# Nanobody Recognition of a Peptidase A2 Domain-Containing Protein

Target, a Peptidase A2 domain-containing protein from Anaerolineales: MIPYDTQFDPPAIVLPVTIGGVVHRRPRIELSALIDTGADITAVPELLVERLKLYPVGRLQLEDANAVKTVVFTYEANMAMAKEPVKKMEVIVTPYPFAILGRDWLSDYYLLLDGPGRQFQLSTSVTS

Starting binder, a nanobody numbered sequentially along the chain shown: QVQLVESVGGLVQPGDSLRLSCAASGPNFDYLIIAWFRQVPGKEREFVSHILPKGGTKYADSVEGRFTISRDSAKRTVYLQMNTLAPEDTAAYYCAASLLLFYDSRSPENYDSWGQGTLVTVSS

Computed backbone of the complex, before any changes:
């Protein structure tokens, strides 16, 4: 079990993620990444597009809670949690300084939230 | 791009309080991580505290419980309230900003913008 990250208010479900480009594999950086089951698509800080030389590979339409639709670019990035294989991701950008791991990322994992204990577990196998 | 200006520090006695401010000008204040570092001559800059865009905070062990960081979006300013000051708190204090939350957020090289620094002296 991993404790919630208390540098967030309220404390949040956060993991380190190493992010790099696909065409230009250096540099690679390790950021805090917020797990967000409400996000369809994983997002990285917009500044990384320039720093990691991420290339746009597509577009998609986003709809906010007010049904307002916006077309945004998607980018390819290599992303890894510690001890996990690198996963090539198609991501959008966020103005926030941390990455957001959406359901596209989370679909490979079981997520256990222990709210009273302020801790969580992310695993590739079912625990009983 | 973002410019940071610290308030004037001061000379205080042990046990006193002092509040520093860091005024930010330029873009993206609502998305900035703003941190305080301090430096004693001959030593590396030491992480003191930071505050995230939505108000979550982190403190060095040496100041936790005594120092409080806060932000005021209307004034585009971050404050460091320093209580129960001791001679070992004597240092130049710097504010710094970043648009990236590196997992190791305590290292000075992870911050892109820096204020000029302000001296706080706690008499011995």

All structures here are modelled, and every effect on binding is a computed estimate, not a laboratory measurement.

## Trial 1: I33P

I33 sits in the binder's CDR1, where its greasy side chain rests against the target's P97. The swap puts proline there.

Per the model, I33P probably lowers affinity for the target, and by a large margin, so the baseline stays as it is. The model settles on no pose it trusts, leaving no new contacts to read. Proline's rigid ring may disturb the shape of the loop.

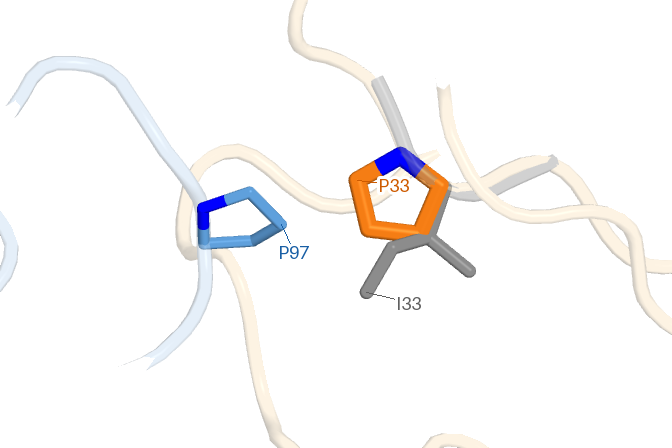
Close-up of I33P laid onto the earlier design's pose, with the old side chain gray, the new one orange and target residue P97 blue. Each close-up shows one of several predicted models, with close polar atoms joined by dashes; only those that persist from model to model count as bonds in the text.

## Trial 2: K54F

K54, in the binder's CDR2, lays its long charged side chain against the target's Y96. The swap replaces it with an uncharged aromatic ring.

Logged K54F. Predicted affinity for the target: improved. The swap joins the baseline. F54 now nestles against F8 and F98 of the target. A nonpolar ring probably suits these two phenylalanines better than a charged lysine does.

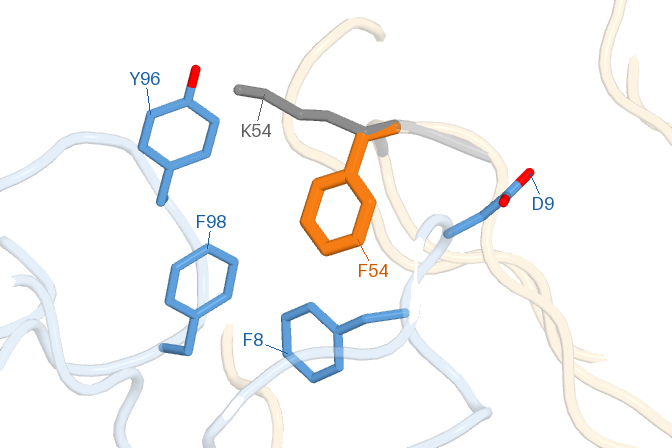
Close-up of K54F beside target residues F8, Y96 and F98.

## Trial 3: G56N/F102S

Two binder loops change together. G56 in CDR2 only grazes the target's Q7, F8 and D9, while F102 in CDR3 sits against I29 and L31.

Per the run, G56N/F102S appears to compromise binding severely, and the baseline is kept. N56 does gain contact with F8 and D9, and its side chain hydrogen-bonds to the backbone of D9. S102 reaches S32 through a backbone hydrogen bond but no longer covers I29 and L31, and L100 loses its contact with L31 and R51. Small, polar serine is probably a poor stand-in for phenylalanine here, though the trial cannot separate the two swaps.

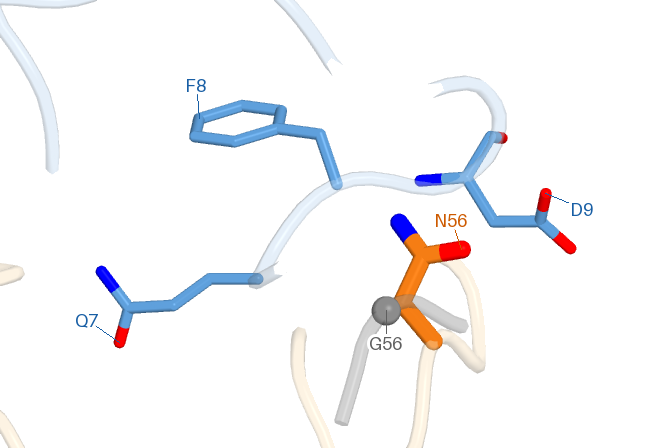
Close-up of G56N near target residues Q7, F8 and D9.

## Trial 4: H50N/L99Q/L100E/L101I

H50 in CDR2 hydrogen-bonds to the target's Q7. The other three residues are neighbors in CDR3: L99 brushes P97; L100 fills a patch formed by L31, P45, L47, L48 and R51; and L101 touches F8, S32, P97 and F98 while its backbone bonds with those of S32 and P97.

Relative to the baseline, H50N/L99Q/L100E/L101I makes the predicted interaction with the target much weaker, and the set is dropped. No trustworthy pose emerges. A charged glutamate at 100 would face a largely greasy patch, which may contribute, but four swaps share the result.

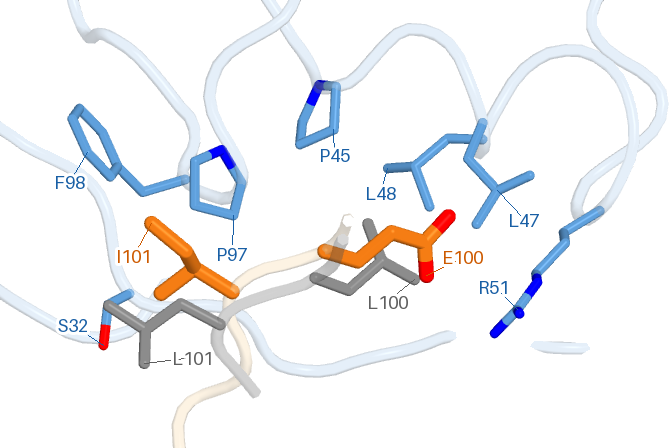
Close-up of L100E and L101I laid onto the earlier design's pose, near target residues L31, L47, L48 and P97.

## Trial 5: F102Y/R106G

F102 in CDR3 lies against the target's I29 and L31. R106, later in the same loop, has no lasting contact with the target.

Carrying F102Y/R106G, the binder is, in relation to the baseline, predicted to be improved in binding, and both swaps are carried forward. Y102 keeps I29 and L31 and adds a hydrogen bond to R51. Y103 gains L15, while F54 gives up F8. Tyrosine keeps the aromatic ring and adds a polar group, which may help, but R106G could also play a part.

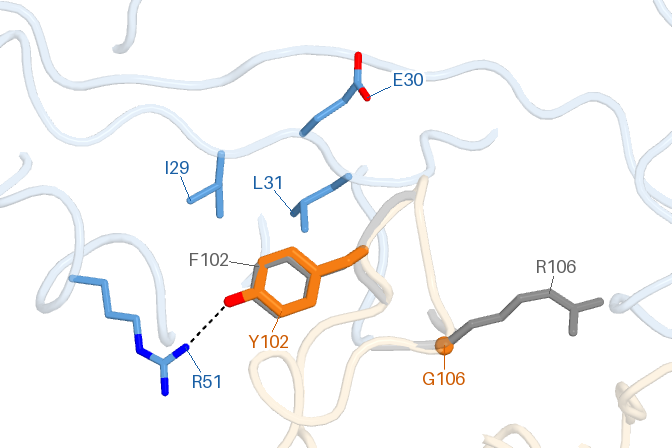
Close-up of F102Y and R106G near target residues I29, L31 and R51.

## Trial 6: F54L/Y102P/Y103R/D104G

In the current baseline, F54 rests on the target's Y96, and Y102 holds I29, L31 and R51. Y103 covers L15, P16, E30 and S32, with a backbone-to-backbone hydrogen bond to E30. D104 makes no steady contact.

Modelled binding affinity following F54L/Y102P/Y103R/D104G turns out far lower, and the baseline remains. The model cannot place the new side chains reliably. Three aromatic rings vanish at once, a likely cost, though no single swap can be blamed.

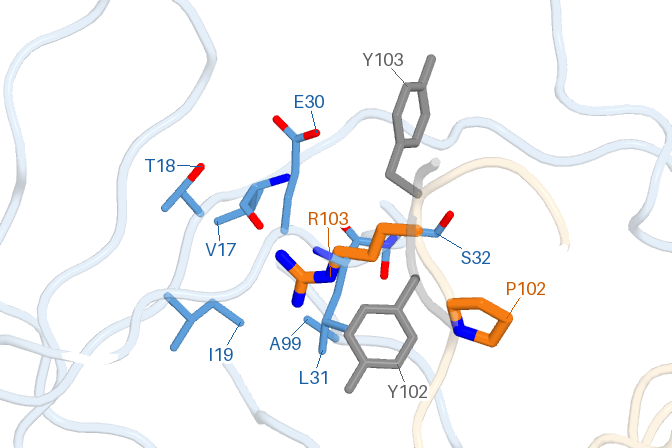
Close-up of Y102P and Y103R laid onto the earlier design's pose, near target residues E30, L31 and S32.

## Trial 7: L52M/Y102F

L52 in CDR2 touches the target's Q7 and F8. Y102 in CDR3 touches I29 and L31 and hydrogen-bonds to R51; the swap removes its hydroxyl.

Per the model, L52M/Y102F probably does not alter affinity for the target, and the baseline is retained. M52 contacts F8 and F98. F102 keeps I29 and L31 without the bond to R51, and Y103 loses L15. That hydrogen bond may be worth little, unless L52M compensates for its loss.

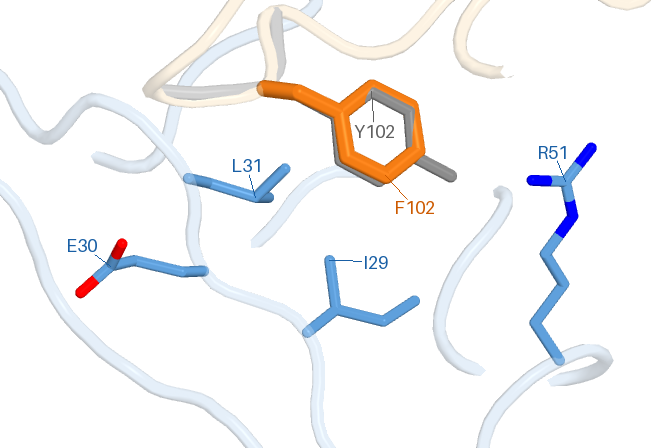
Close-up of Y102F near target residues I29, L31 and R51.

## Trial 8: Y102P

Here position 102 changes alone: the tyrosine that touches the target's I29, L31 and R51 becomes proline.

Logged Y102P. Predicted affinity for the target: worsened. The swap is not kept. P102 merely skims S32. Nearby, L100 loses L31 and R51, and Y103 loses its backbone hydrogen bond with E30. With no other swap involved, the loss traces to this position, probably because proline lacks the aromatic ring that covers I29 and L31.

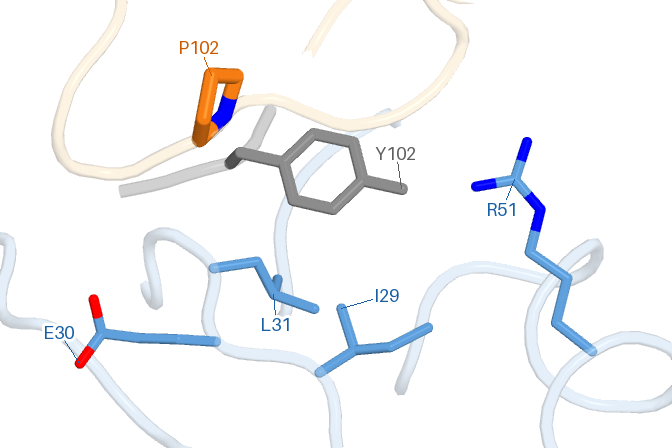
Close-up of Y102P near target residues I29, L31 and R51.

## Trial 9: I33W/Y103S

I33 in CDR1 leans on the target's P97. Y103 in CDR3 covers L15, P16, E30 and S32 and shares a backbone hydrogen bond with E30.

Per the run, I33W/Y103S appears to compromise binding heavily, so the baseline is unchanged. Neither new residue has a reliable modelled position. Serine is too small to replace tyrosine's coverage, and tryptophan may be too bulky at 33; the pair leaves their shares unresolved.

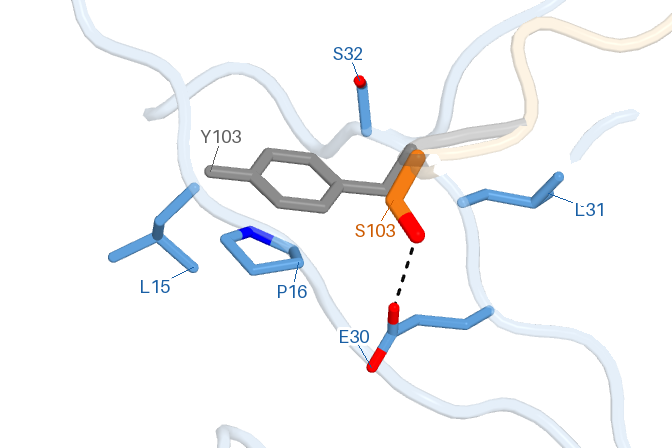
Close-up of Y103S near target residues L15, P16 and E30.

## Trial 10: I33M/L99Y

I33 again starts against the target's P97, while L99 in CDR3 lightly meets L47 and P97.

Relative to the baseline, I33M/L99Y makes the predicted interaction with the target weaker, and neither swap is adopted. M33 holds no steady contact, and Y99 meets L47 and P97 as lightly as leucine did. Losing the nonpolar contact at P97 may matter, but the paired swaps prevent a firm assignment.

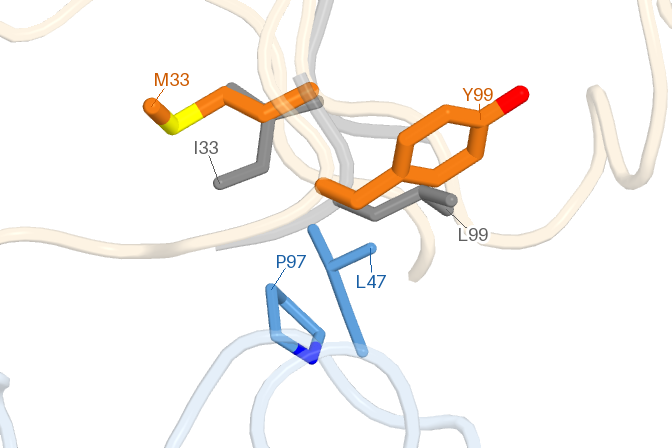
Close-up of I33M and L99Y near target residues L47 and P97.

## Trial 11: F54L/Y102L

Both swaps trade an aromatic side chain for leucine: F54 on the target's Y96, and Y102 on I29, L31 and R51.

Carrying F54L/Y102L, the binder is, in relation to the baseline, predicted to be greatly impaired in binding, and the baseline holds. L54 stays on Y96, but L102 makes only slight contact with I29, E30, L31 and S32. L100 loses R51, and Y103 loses L15. Leucine is greasy but has no flat ring, which may explain the poorer coverage at 102.

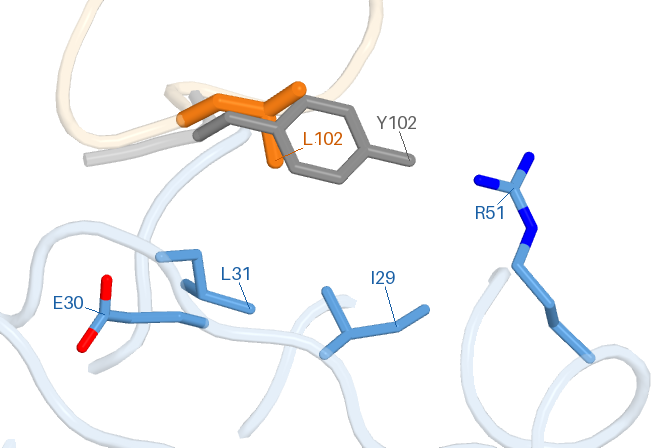
Close-up of Y102L near target residues I29, L31 and R51.

## Trial 12: L100W/Y102H/Y103H/D112W

All four positions lie in CDR3. L100 fills the target patch around L31, P45, L47, L48 and R51; Y102 and Y103 cover the neighboring strands; and D112 forms a salt bridge with R51.

Modelled binding affinity following L100W/Y102H/Y103H/D112W turns out far lower, and all four swaps are set aside. No dependable pose remains. Replacing D112 removes the negative charge that pairs with R51, a plausible part of a shared loss.

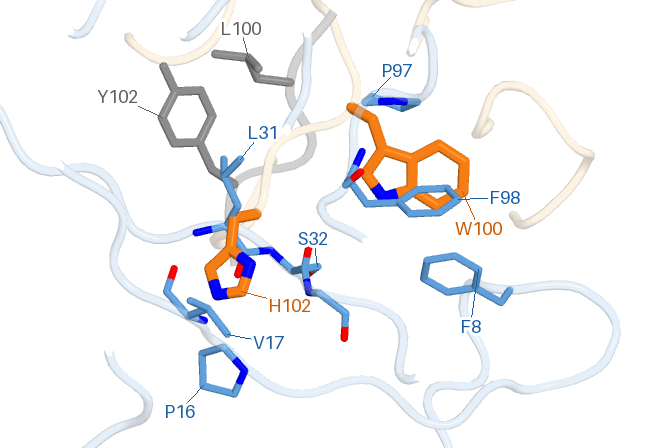
Close-up of L100W and Y102H laid onto the earlier design's pose, near target residues L31, S32 and P97.

## Trial 13: L99T

L99 in CDR3 has only light contact with the target's L47 and P97. Threonine replaces it, with nothing else altered.

Per the model, L99T probably lowers affinity for the target by a wide margin, and the baseline persists. T99 makes the same light contacts, but L100 loses R51, Y103 loses L15, and the D112 salt bridge with R51 disappears. Threonine is smaller and more polar than leucine; the contacts do not show how that disturbs its neighbors.

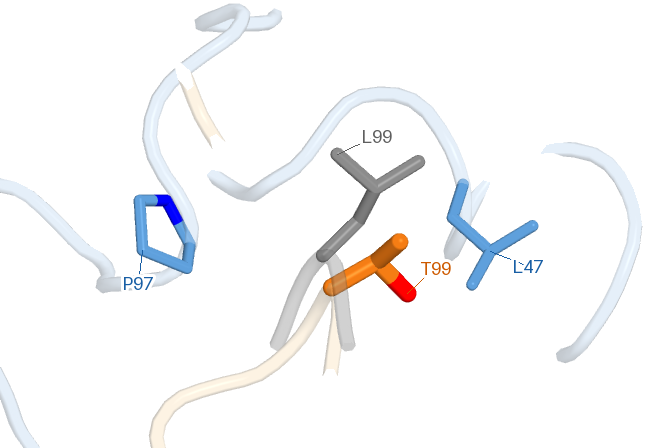
Close-up of L99T near target residues L47 and P97.

## Trial 14: S98T/L99P/L101F/S105P

Four CDR3 positions change. S98 and S105 have no lasting target contact, and L99 lightly meets L47 and P97. L101 touches F8, S32, P97 and F98, with backbone hydrogen bonds to S32 and P97.

Logged S98T/L99P/L101F/S105P. Predicted affinity for the target: improved. All four swaps enter the baseline. P99 now sits firmly on L47, and F101 keeps every earlier contact while adding Q7. In CDR1, Y31 loses P95 and Y96, and I33 loses P97. The larger aromatic F101 may outweigh those losses, but the gain belongs to the group.

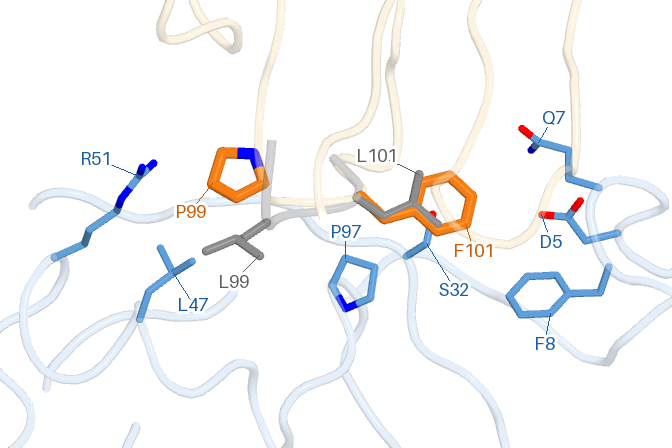
Close-up of L99P and L101F near target residues Q7, F8, L47 and P97.

## Trial 15: F54L/G56A/P99L/F101P

F54 lies on the target's F8 and F98, G56 skims Q7, and P99 sits on L47. F101 spans Q7, F8, S32, P97 and F98, with backbone hydrogen bonds to S32 and P97.

Per the run, F54L/G56A/P99L/F101P appears to compromise binding severely, leaving the baseline in place. The model offers no believable arrangement. Proline at 101 is smaller than phenylalanine and has no aromatic ring, a likely but unisolated weakness.

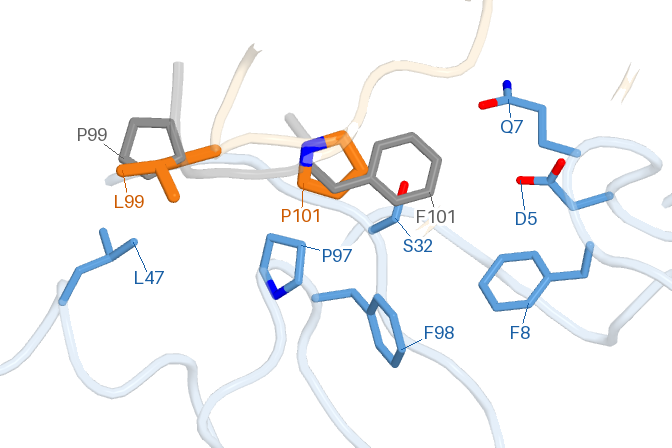
Close-up of P99L and F101P near target residues F8, L47, P97 and F98.

## Trial 16: Y102H/Y103F

Y102 touches the target's I29 and L31. Y103 covers L15, P16 and E30 and shares a backbone hydrogen bond with E30.

Relative to the baseline, Y102H/Y103F makes the predicted interaction with the target neither stronger nor weaker, and the baseline carries through. F103 keeps all of tyrosine's contacts, whereas H102 only lightly meets I29, E30, L31 and S32. The 103 hydroxyl is probably dispensable, since the ring and backbone contacts survive without it.

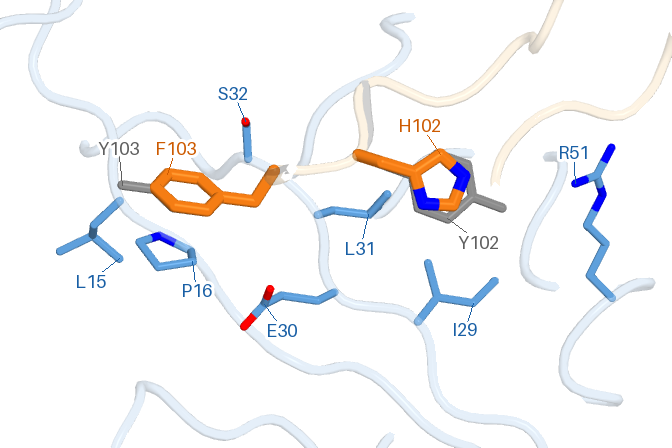
Close-up of Y102H and Y103F near target residues L15, P16, I29, E30 and L31.

## The overall best

The design standing after trial 14 is the overall best, predicted to bind far better than the start. It carries K54F, S98T, L99P, L101F, F102Y, S105P and R106G.

Final binder: QVQLVESVGGLVQPGDSLRLSCAASGPNFDYLIIAWFRQVPGKEREFVSHILPFGGTKYADSVEGRFTISRDSAKRTVYLQMNTLAPEDTAAYYCAATPLFYYDPGSPENYDSWGQGTLVTVSS

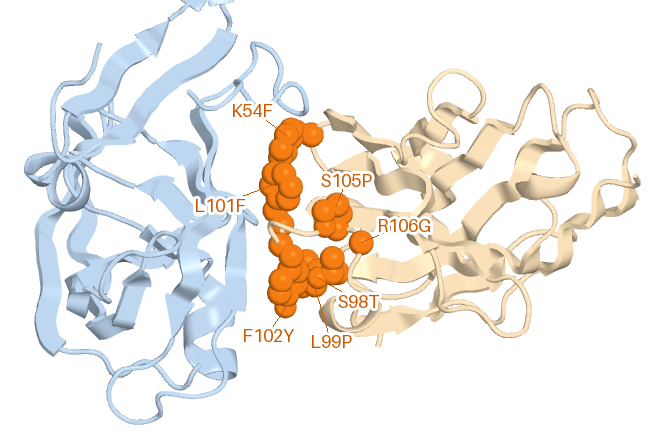
The whole final complex, with the target pale blue, the binder pale orange and the side chains that differ from the start shown as orange spheres.

## What this target wants from a binder

The predictions favor a nonpolar CDR3 core. L100 serves the patch of P45, L47, L48 and R51; glutamate and tryptophan there appear only in failing groups. Position 99 favors leucine or proline according to its surroundings, and threonine alone is costly. Phenylalanine at 101 suits F8, P97 and F98, though its gain is shared.

Position 102 favors an aromatic ring over I29 and L31. Proline alone hurts, serine and leucine fail in company, and phenylalanine or histidine can hold level in some pairings. The R51 hydrogen bond seems optional: the final design lacks it. At 103, tyrosine or phenylalanine fits L15, P16 and E30, while arginine, serine and histidine occur only in failing groups.

In CDR2, phenylalanine at 54 is a clear single gain near F8 and F98; leucine there always accompanies other swaps in failing designs. H50 is best left to bond with Q7, and D112 to pair its charge with R51, although neither is tested alone. I33 is also worth keeping: proline there is predicted to be very costly, even though the final design no longer shows its contact with P97.